Substitutions in a nanobody against a putative quinol monooxygenase from Rhizobium

Target: MVRLKIHPGKLDEFKRIAADSIRVAREKDTGTIRYDIFLNDNETEAVVYEEFANPAARLEHLANLDGNVAGMLAIVDMQAVVSF

Starting nanobody, numbered sequentially like the target: QVQLQESGGGLVQAGGSLRLSCTTSGLVESIAFLSWFRQAPGEEREFVGAIFPSRGTTDYADSVKGRFTISRDNAKNTFYLQMNSLKTEDTAVYYCAALLAYAVSPNEPYLYWGQGTQVTVSS

Backbone model:
Amino acid sequence: MVRLKIHPGKLDEFKRIAADSIRVAREKDTGTIRYDIFLNDNETEAVVYEEFANPAARLEHLANLDGNVAGMLAIVDMQAVVSF
Amino acid sequence: QVQLQESGGGLVQAGGSLRLSCTTSGLVESIAFLSWFRQAPGEEREFVGAIFPSRGTTDYADSVKGRFTISRDNAKNTFYLQMNSLKTEDTAVYYCAALLAYAVSPNEPYLYWGQGTQVTVSS
């Protein structure tokens, strides 16, 4: 589980990139088991639940995201992974 | 875990060149994506360019295409940002960031940042 803090004023861009990233995982990835993104109630933070078959599957996913990786990193602060 | 250390920043005249270095240590084989970002005072963080180490492919922001080049030296565990034809608008703190292919442990982050290196381009 990955926690993201969304930069002020970037919520609409975050939602666009998140929706496209979920679509990419559904349509292009071959080894992605789970890729879900949830916003908190006031839409200032998100939690990403991701699960891949192996490290190669995650590399495939990141390559399929193309420019969305850089776009997301520009508008969020990624916090430490929180285990369940 | 991965540690990143930038170096090579400094003062340069417009039209000049600089090469930034990002030295990596730790679980460098798990790096899926290594990128350069920059941030000027009062501005938002801006993507500069990136490399996918497993494929060796690179991508660049339109504002720097043709002027900046990312490369790597596996023997030194170092990634480079070669900046040519520098402009005053390139003035910023430059950061490297590494995104890991998988979590090393339950409480470790996927994303690691360097401390940043200042680049100042004078007219």
């Amino acid at each position: 589980m990955v926690r993201l803090k969304i930069h002020p004023g970037k919520l609409d861009e975050f939602k666009r990139i998140a929706a496209d990233s979920i679509r990419v995982a559904r349509e292009k990835d071959t080894g992605t088991i789970r890729y879900d993104i949830f916003l908190n109630d006031n839409e200032t933070e998100a939690v990403v639940y991701e699960e891949f078959a192996n490290p190669a599957a995650r590399l495939e996913h990141l390559a399929n995201l193309d420019g969305n990786v850089a776009g997301m990193l520009a508008i969020v602060d990624m916090q430490a992974v929180v285990s369940f | 875990q991965v540690q990143l250390q930038e170096s090579g920043g400094g003062l340069v005249q417009a039209g000049g060149s600089l090469r930034l270095s990002c030295t990596t240590s730790g679980l460098v084989e798990s790096i899926a994506f290594l990128s350069w970002f920059r941030q000027a005072p009062g501005e938002e963080r801006e993507f500069v360019g990136a490399i996918f180490p497993s494929r060796g492919t690179t991508d660049y922001a339109d504002s720097v295409k043709g002027r900046f080049t990312i490369s790597r030296d596996n023997a030194k565990n170092t990634f480079y940002l070669q900046m040519n034809s520098l402009k005053t608008e390139d003035t910023a703190v430059y950061y490297c960031a590494a995104l890991l292919a998988y979590a090393v442990s339950p409480n470790e982050p996927y994303l690691y940042w360097g401390q940043g290196t200042q680049v100042t381009v004078s007219s």

All structures and outcomes here are computed rather than measured, and may not reflect real binding.

1. The first mutant changes the binder's CDR3: proline 106 to asparagine, asparagine 107 to isoleucine, proline 109 to histidine and tyrosine 110 to histidine. Tyr110 rests against target Val2, Arg58 and Val81, while the others graze the stretch around Val81. The mutant is predicted to underperform the starting design, which remains the incumbent. It cannot be placed reliably, perhaps because losing both prolines loosens the loop.

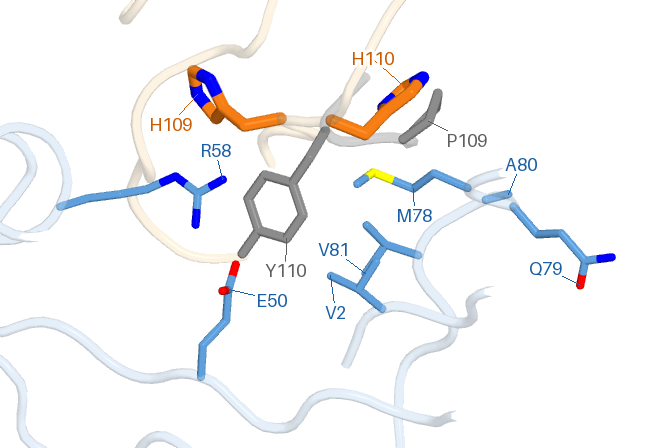
Tyrosine 110 and proline 109 to histidine, overlaid on the earlier pose near target Val2, Arg58 and Val81, with old side chains gray, new ones orange and target residues blue. Each close-up shows one of several predicted models, with close polar atoms joined by dashes; the discussion ignores those that don't recur across predictions.

2. This mutant takes serines 30 (CDR1) and 54 (CDR2) to leucine, asparagine 107 to glycine and proline 109 to arginine. Neither serine has a steady partner; the other two brush target Ala80 and Val81. Computed binding is weaker. The pose is uncertain, leaving no contacts to explain why.

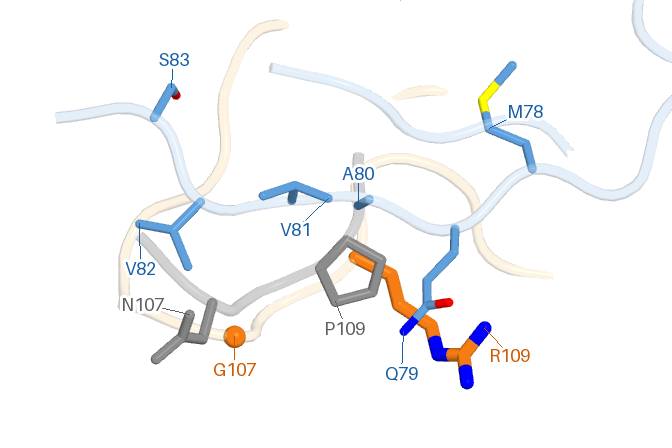
Asparagine 107 to glycine and proline 109 to arginine, beside target Met78 through Ser83.

3. In CDR2, phenylalanine 52 and arginine 55 both go to valine. Phe52 leans on target Ala63, which Arg55 only skims. The pair appears detrimental to predicted binding. No clear pose emerges; valine may be too short to reach this helix.

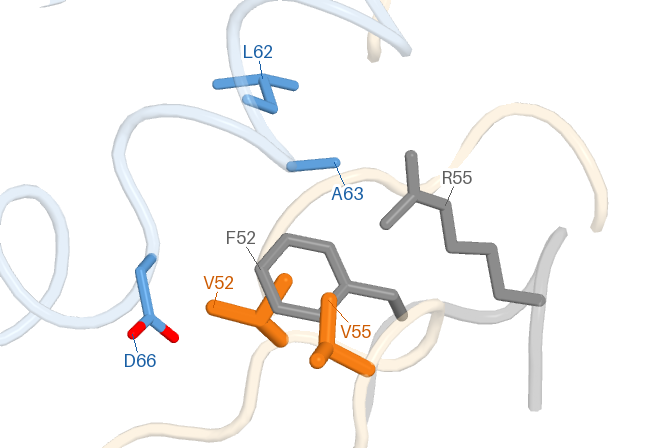
Phenylalanine 52 and arginine 55 to valine, near target Leu62, Ala63 and Asp66.

4. Next come arginine 55 to glycine and proline 109 to arginine, at residues lightly touching target Ala63 and Gln79 through Val81, respectively. By prediction, this probably impairs binding. The complex is ill-defined, and either substitution could be responsible.

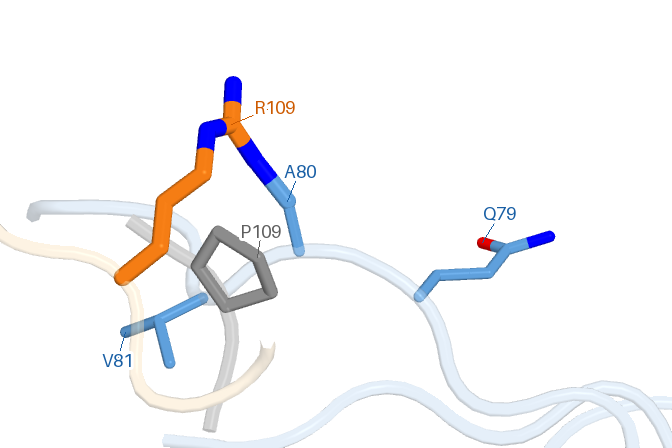
Proline 109 to arginine, beside target Gln79, Ala80 and Val81.

5. Here proline 106 goes to aspartate and proline 109 to arginine, both just within reach of target Val81. The binder is expected to underperform the incumbent. Its placement is unresolved, and added loop flexibility is again a possible cause.

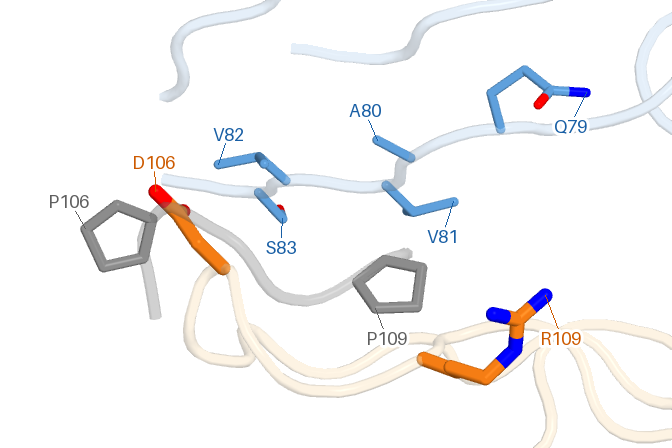
Proline 106 to aspartate and proline 109 to arginine, along target Gln79 through Ser83.

6. CDR1 receives alanine 32 to leucine and phenylalanine 33 to valine. Ala32 grazes target Leu59 and Leu62, and Phe33 covers target Val69 and Leu73. Weaker binding is computed. No dependable pose results, though shrinking the ring plausibly uncovers that hydrophobic patch.

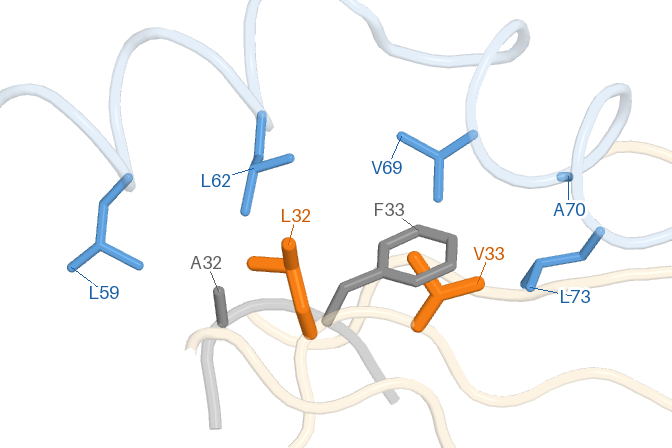
Alanine 32 to leucine and phenylalanine 33 to valine, near target Leu59, Leu62, Val69 and Leu73.

7. This mutant combines alanine 32 and phenylalanine 52 to methionine, alanine 101 to glutamate and tyrosine 102 to tryptophan. On the target, Ala32 skims Leu59 and Leu62, Phe52 meets Ala63, and Tyr102 meets Pro55. Ala101 lies against target Leu59 and hydrogen-bonds through its backbone to Arg58. The set appears harmful to modelled binding. The pose is uncertain, but a charged glutamate may sit poorly beside leucine.

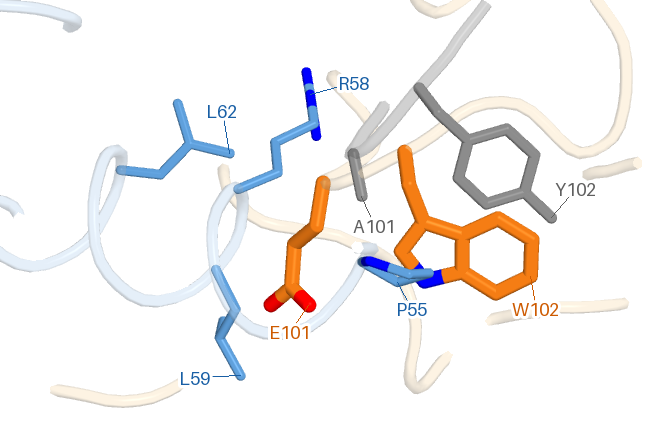
Alanine 101 to glutamate and tyrosine 102 to tryptophan, near target Pro55, Arg58 and Leu59.

8. The CDR3 substitutions are leucine 100 to tyrosine, tyrosine 102 to tryptophan, glutamate 108 to glutamine and leucine 111 to phenylalanine. Leu100's backbone bonds to target Arg58, Tyr102 contacts Pro55, Glu108 brushes Val81, and Leu111 nestles against Leu73 and Met78. The prediction is that binding probably suffers. The binder finds no settled position, possibly because the larger rings crowd the interface.

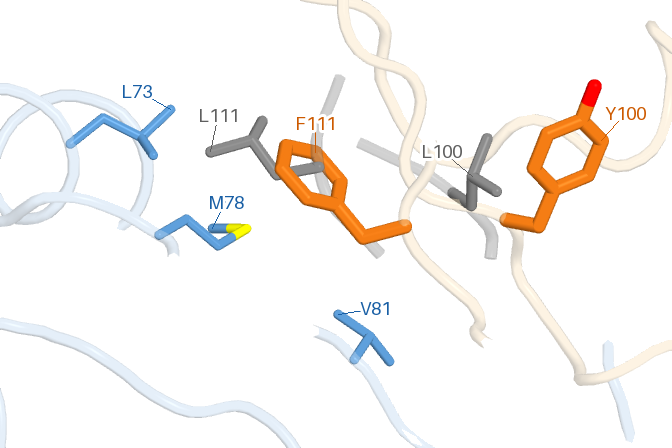
Leucine 111 to phenylalanine and leucine 100 to tyrosine, with target Leu73, Met78 and Val81.

9. Now phenylalanine 52 goes to tryptophan and asparagine 107 to tyrosine. Phe52 rests on target Ala63, and Asn107 skims Ala80, Val81 and Ser83. The mutant is predicted to outperform the incumbent and replaces it. Trp52 spans target Leu62, Ala63 and Val69, while Tyr107 only grazes Val82. Broader hydrophobic coverage is the likelier explanation, although neither substitution is tested alone.

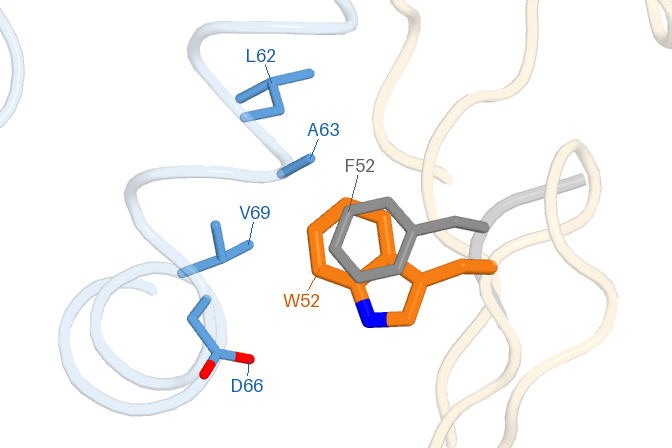
Phenylalanine 52 to tryptophan, near target Leu62, Ala63, Asp66 and Val69.

10. This mutant has leucine 100 to aspartate and proline 109 to tyrosine. Leu100 makes its backbone bond to target Arg58, and Pro109 now sits against Ala80. Computed binding is much weaker. Without a trustworthy pose the cause is unclear, though partly burying an aspartate could be costly.

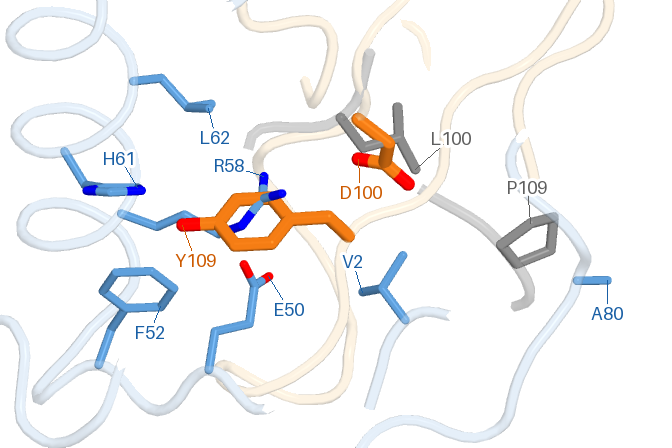
Proline 109 to tyrosine and leucine 100 to aspartate, overlaid on the earlier pose near target Arg58, Leu62 and Ala80.

11. The substitutions are tryptophan 52 back to phenylalanine, aspartate 59 to histidine, valine 104 to threonine and proline 109 to arginine. Trp52 covers target Leu62, Ala63 and Val69, Pro109 touches Ala80, and the others lack steady partners. The combination appears highly beneficial to predicted binding and becomes the incumbent. The pose shifts: His59 hydrogen-bonds to target Asp66 and lies against Gly67 and Ala70, while Phe52 meets Asp66 and Val69. The binder's framework Phe47 gains target Leu73 and Ala74. Thr104 and Arg109 make no lasting contact. In the starting design, binder Asp59 sat near target Asp66, so trading a like charge for a hydrogen-bond donor may explain much of the gain.

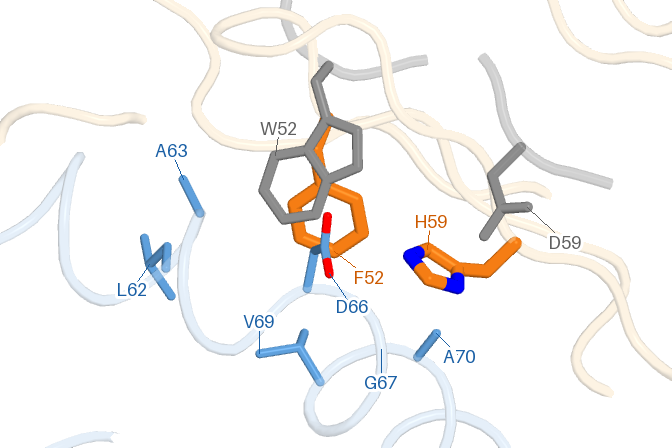
Tryptophan 52 to phenylalanine and aspartate 59 to histidine, around target Asp66, Gly67, Val69 and Ala70.

12. Next are leucine 99 to proline and tyrosine 110 to lysine. Leu99 contacts target Leu62, and Tyr110 contacts Gln79 and Val81. This probably impairs binding in the modelled complex. Pro99 keeps Leu62, whereas Lys110 merely brushes Met78. The lost ring contacts or proline's backbone constraint could be responsible.

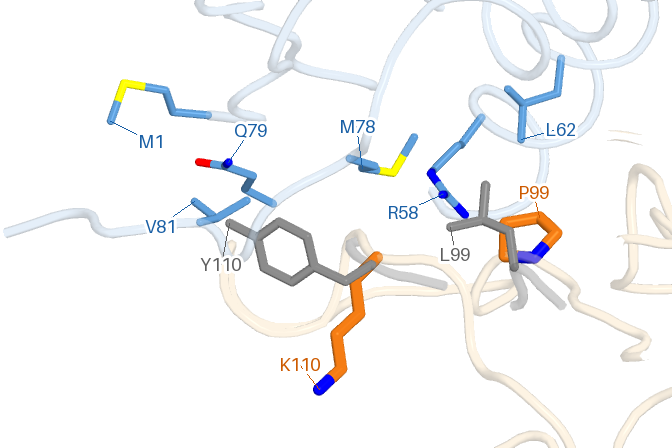
Tyrosine 110 to lysine and leucine 99 to proline, near target Leu62, Met78, Gln79 and Val81.

13. This mutant changes serine 35 to arginine and arginine 109 to leucine. Ser35, in CDR1, skims target Leu73, and Arg109 has no steady partner. The binder is predicted to fall far below the incumbent. It cannot be positioned reliably; a long, charged residue may not fit beside Leu73.

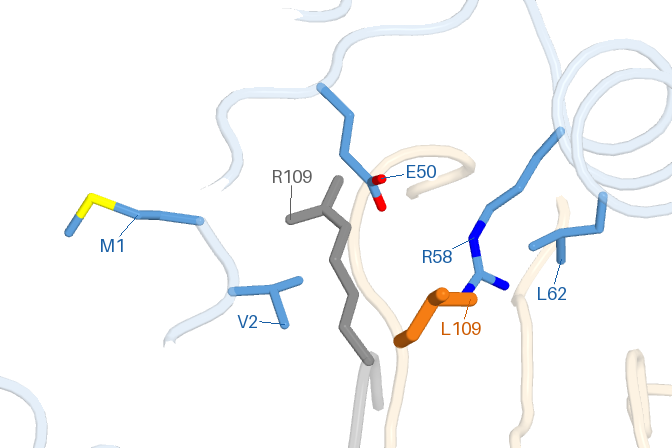
Arginine 109 to leucine, overlaid on the earlier pose near target Val2, Glu50 and Arg58.

14. Here histidine 59 returns to aspartate, with alanine 103 to proline. His59 bonds to target Asp66 and touches Gly67 and Ala70, while Ala103 grazes Arg58. Much weaker binding is computed. No clear pose remains. Renewed repulsion from Asp66 is plausible, though the proline may contribute.

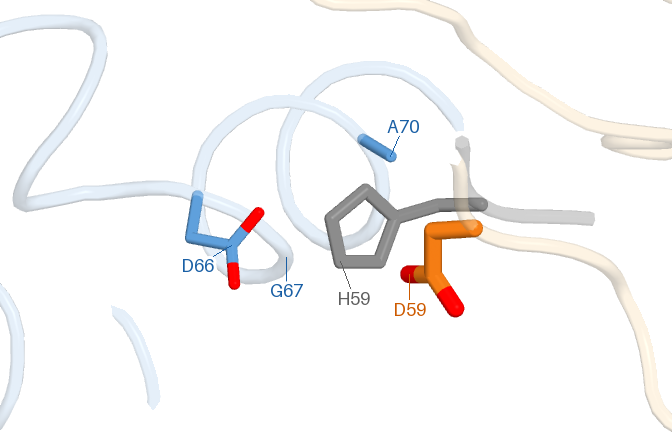
Histidine 59 to aspartate, near target Asp66, Gly67 and Ala70.

15. This mutant carries proline 53 to valine, serine 54 to proline, threonine 57 to serine and tyrosine 107 back to asparagine. Ser54 brushes target Leu59 and Ala63, Thr57 hydrogen-bonds to Asp66, and the others lack steady contacts. The set appears beneficial to predicted binding and is carried forward. In a shifted pose, Ser57 keeps its bond and Asn107 gains a backbone hydrogen bond with target Ser83. Binder Phe52 moves from target Val69 onto Leu62 and Ala63. Val53 and Pro54 contribute little direct contact, so they may act by reshaping CDR2.

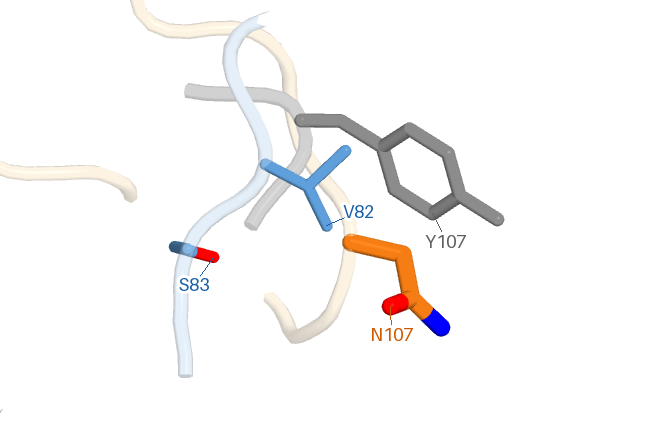
Tyrosine 107 to asparagine, with the old binder overlaid on the new pose beside target Val82 and Ser83.

16. Now phenylalanine 33 goes to tyrosine and histidine 59 to aspartate. Phe33 rests on target Asp66 and Val69, and His59 bonds to Asp66. By prediction, this probably impairs binding severely. Tyr33 keeps Val69 and bonds to the backbone of Asp66, but Asp59 retains only Ala70. Binder Phe52, Arg55 and Ser57 all lose their hold on Asp66. As in mutant 14, an acid at 59 is the suspect, here seemingly disrupting its neighbors too.

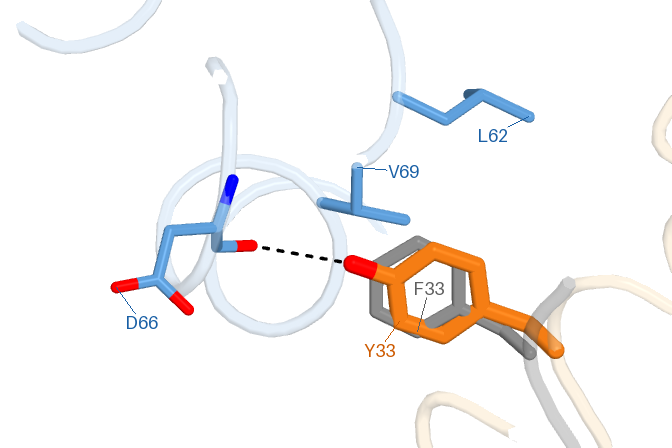
Phenylalanine 33 to tyrosine, near target Leu62, Asp66 and Val69.

17. The substitutions are phenylalanine 33 to tryptophan, serine 35 to isoleucine, leucine 100 to methionine and tyrosine 110 to glutamate. On the target, Phe33 touches Asp66 and Val69, Ser35 skims Leu73, Leu100's backbone bonds to Arg58, and Tyr110 covers Arg58 and Val81 through Ser83. The mutant is expected to underperform the incumbent badly. Trp33 adds target Ala70, Ile35 presses on Leu73, and Met100 keeps the backbone bond. Glu110 forms a salt bridge with target Arg58 and bonds to Ser83, but approaches Glu50. That repulsion, or binder Phe37 and Phe52 losing contacts, may outweigh the gains.

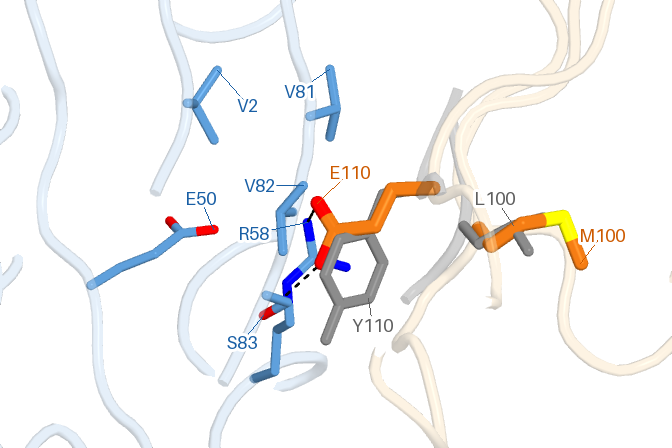
Tyrosine 110 to glutamate and leucine 100 to methionine, near target Glu50, Arg58, Val81 and Ser83.

18. This mutant pairs serine 30 to aspartate with tyrosine 110 to lysine. Ser30 has no steady partner, and Tyr110 lies across target Arg58 and Val81 through Ser83. Computed binding is tighter, making this the incumbent. Asp30 stays unengaged and Lys110 only grazes target Met78. However, binder Arg109 now reaches target Val2 and Glu50, and Tyr102 gains Leu59. Removing the ring may make room for Arg109. Lys110 also featured in mutant 12, so its value may depend on the pose or accompanying substitutions.

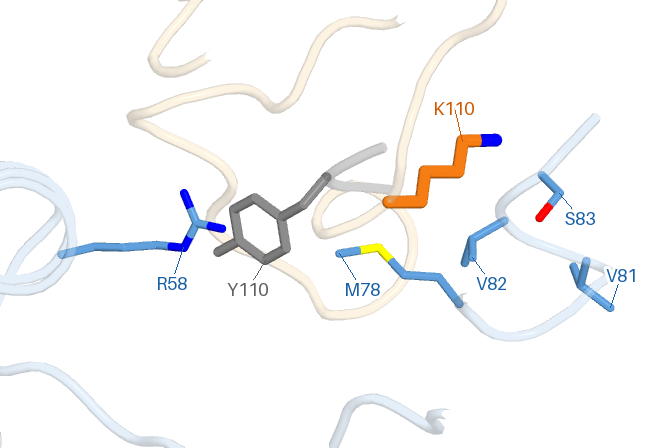
Tyrosine 110 to lysine, near target Arg58, Met78 and Val81 through Ser83.

Mutant 18 is the best design overall, with a confidently modelled interface and far better predicted binding than the start. Its sequence is: QVQLQESGGGLVQAGGSLRLSCTTSGLVEDIAFLSWFRQAPGEEREFVGAIFVPRGSTHYADSVKGRFTISRDNAKNTFYLQMNSLKTEDTAVYYCAALLAYATSPNERKLYWGQGTQVTVSS

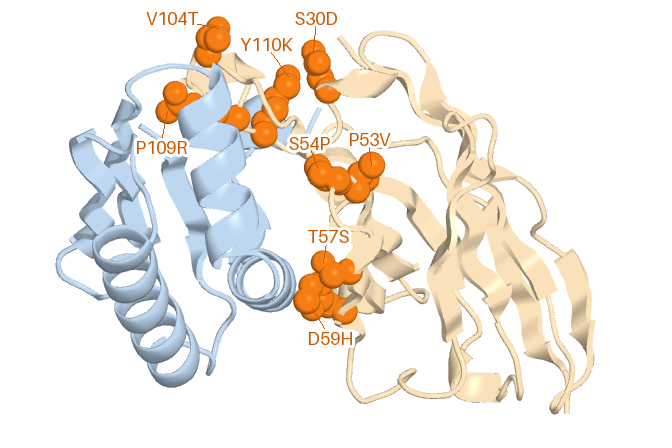
The final complex, with the target pale blue, the binder pale orange and side chains that differ from the start as orange spheres.

The predictions favor a binder that surrounds target Asp66 with hydrogen-bond donors: His59, Ser57 and Arg55, which also forms a salt bridge. The neighboring helices suit hydrophobic side chains. Binder Phe33 covers target Val69, Phe52 covers Leu59, Leu62 and Ala63, and framework Phe47 covers Ala70, Leu73 and Ala74. In CDR3, Leu99 meets target Met78, Leu111 meets Leu73, and Tyr102 meets Pro55 and Leu59. The backbone at binder positions 100 and 101 holds target Arg58, while Arg109 pairs with target Glu50 despite lying near that positive charge.

The predictions most clearly disfavor returning aspartate to binder position 59. More tentatively, they argue against acids at 100, 101 and 110, valine at 33 or 52, and arginine at 35. Every substitution was tested alongside others, so these preferences remain inferences.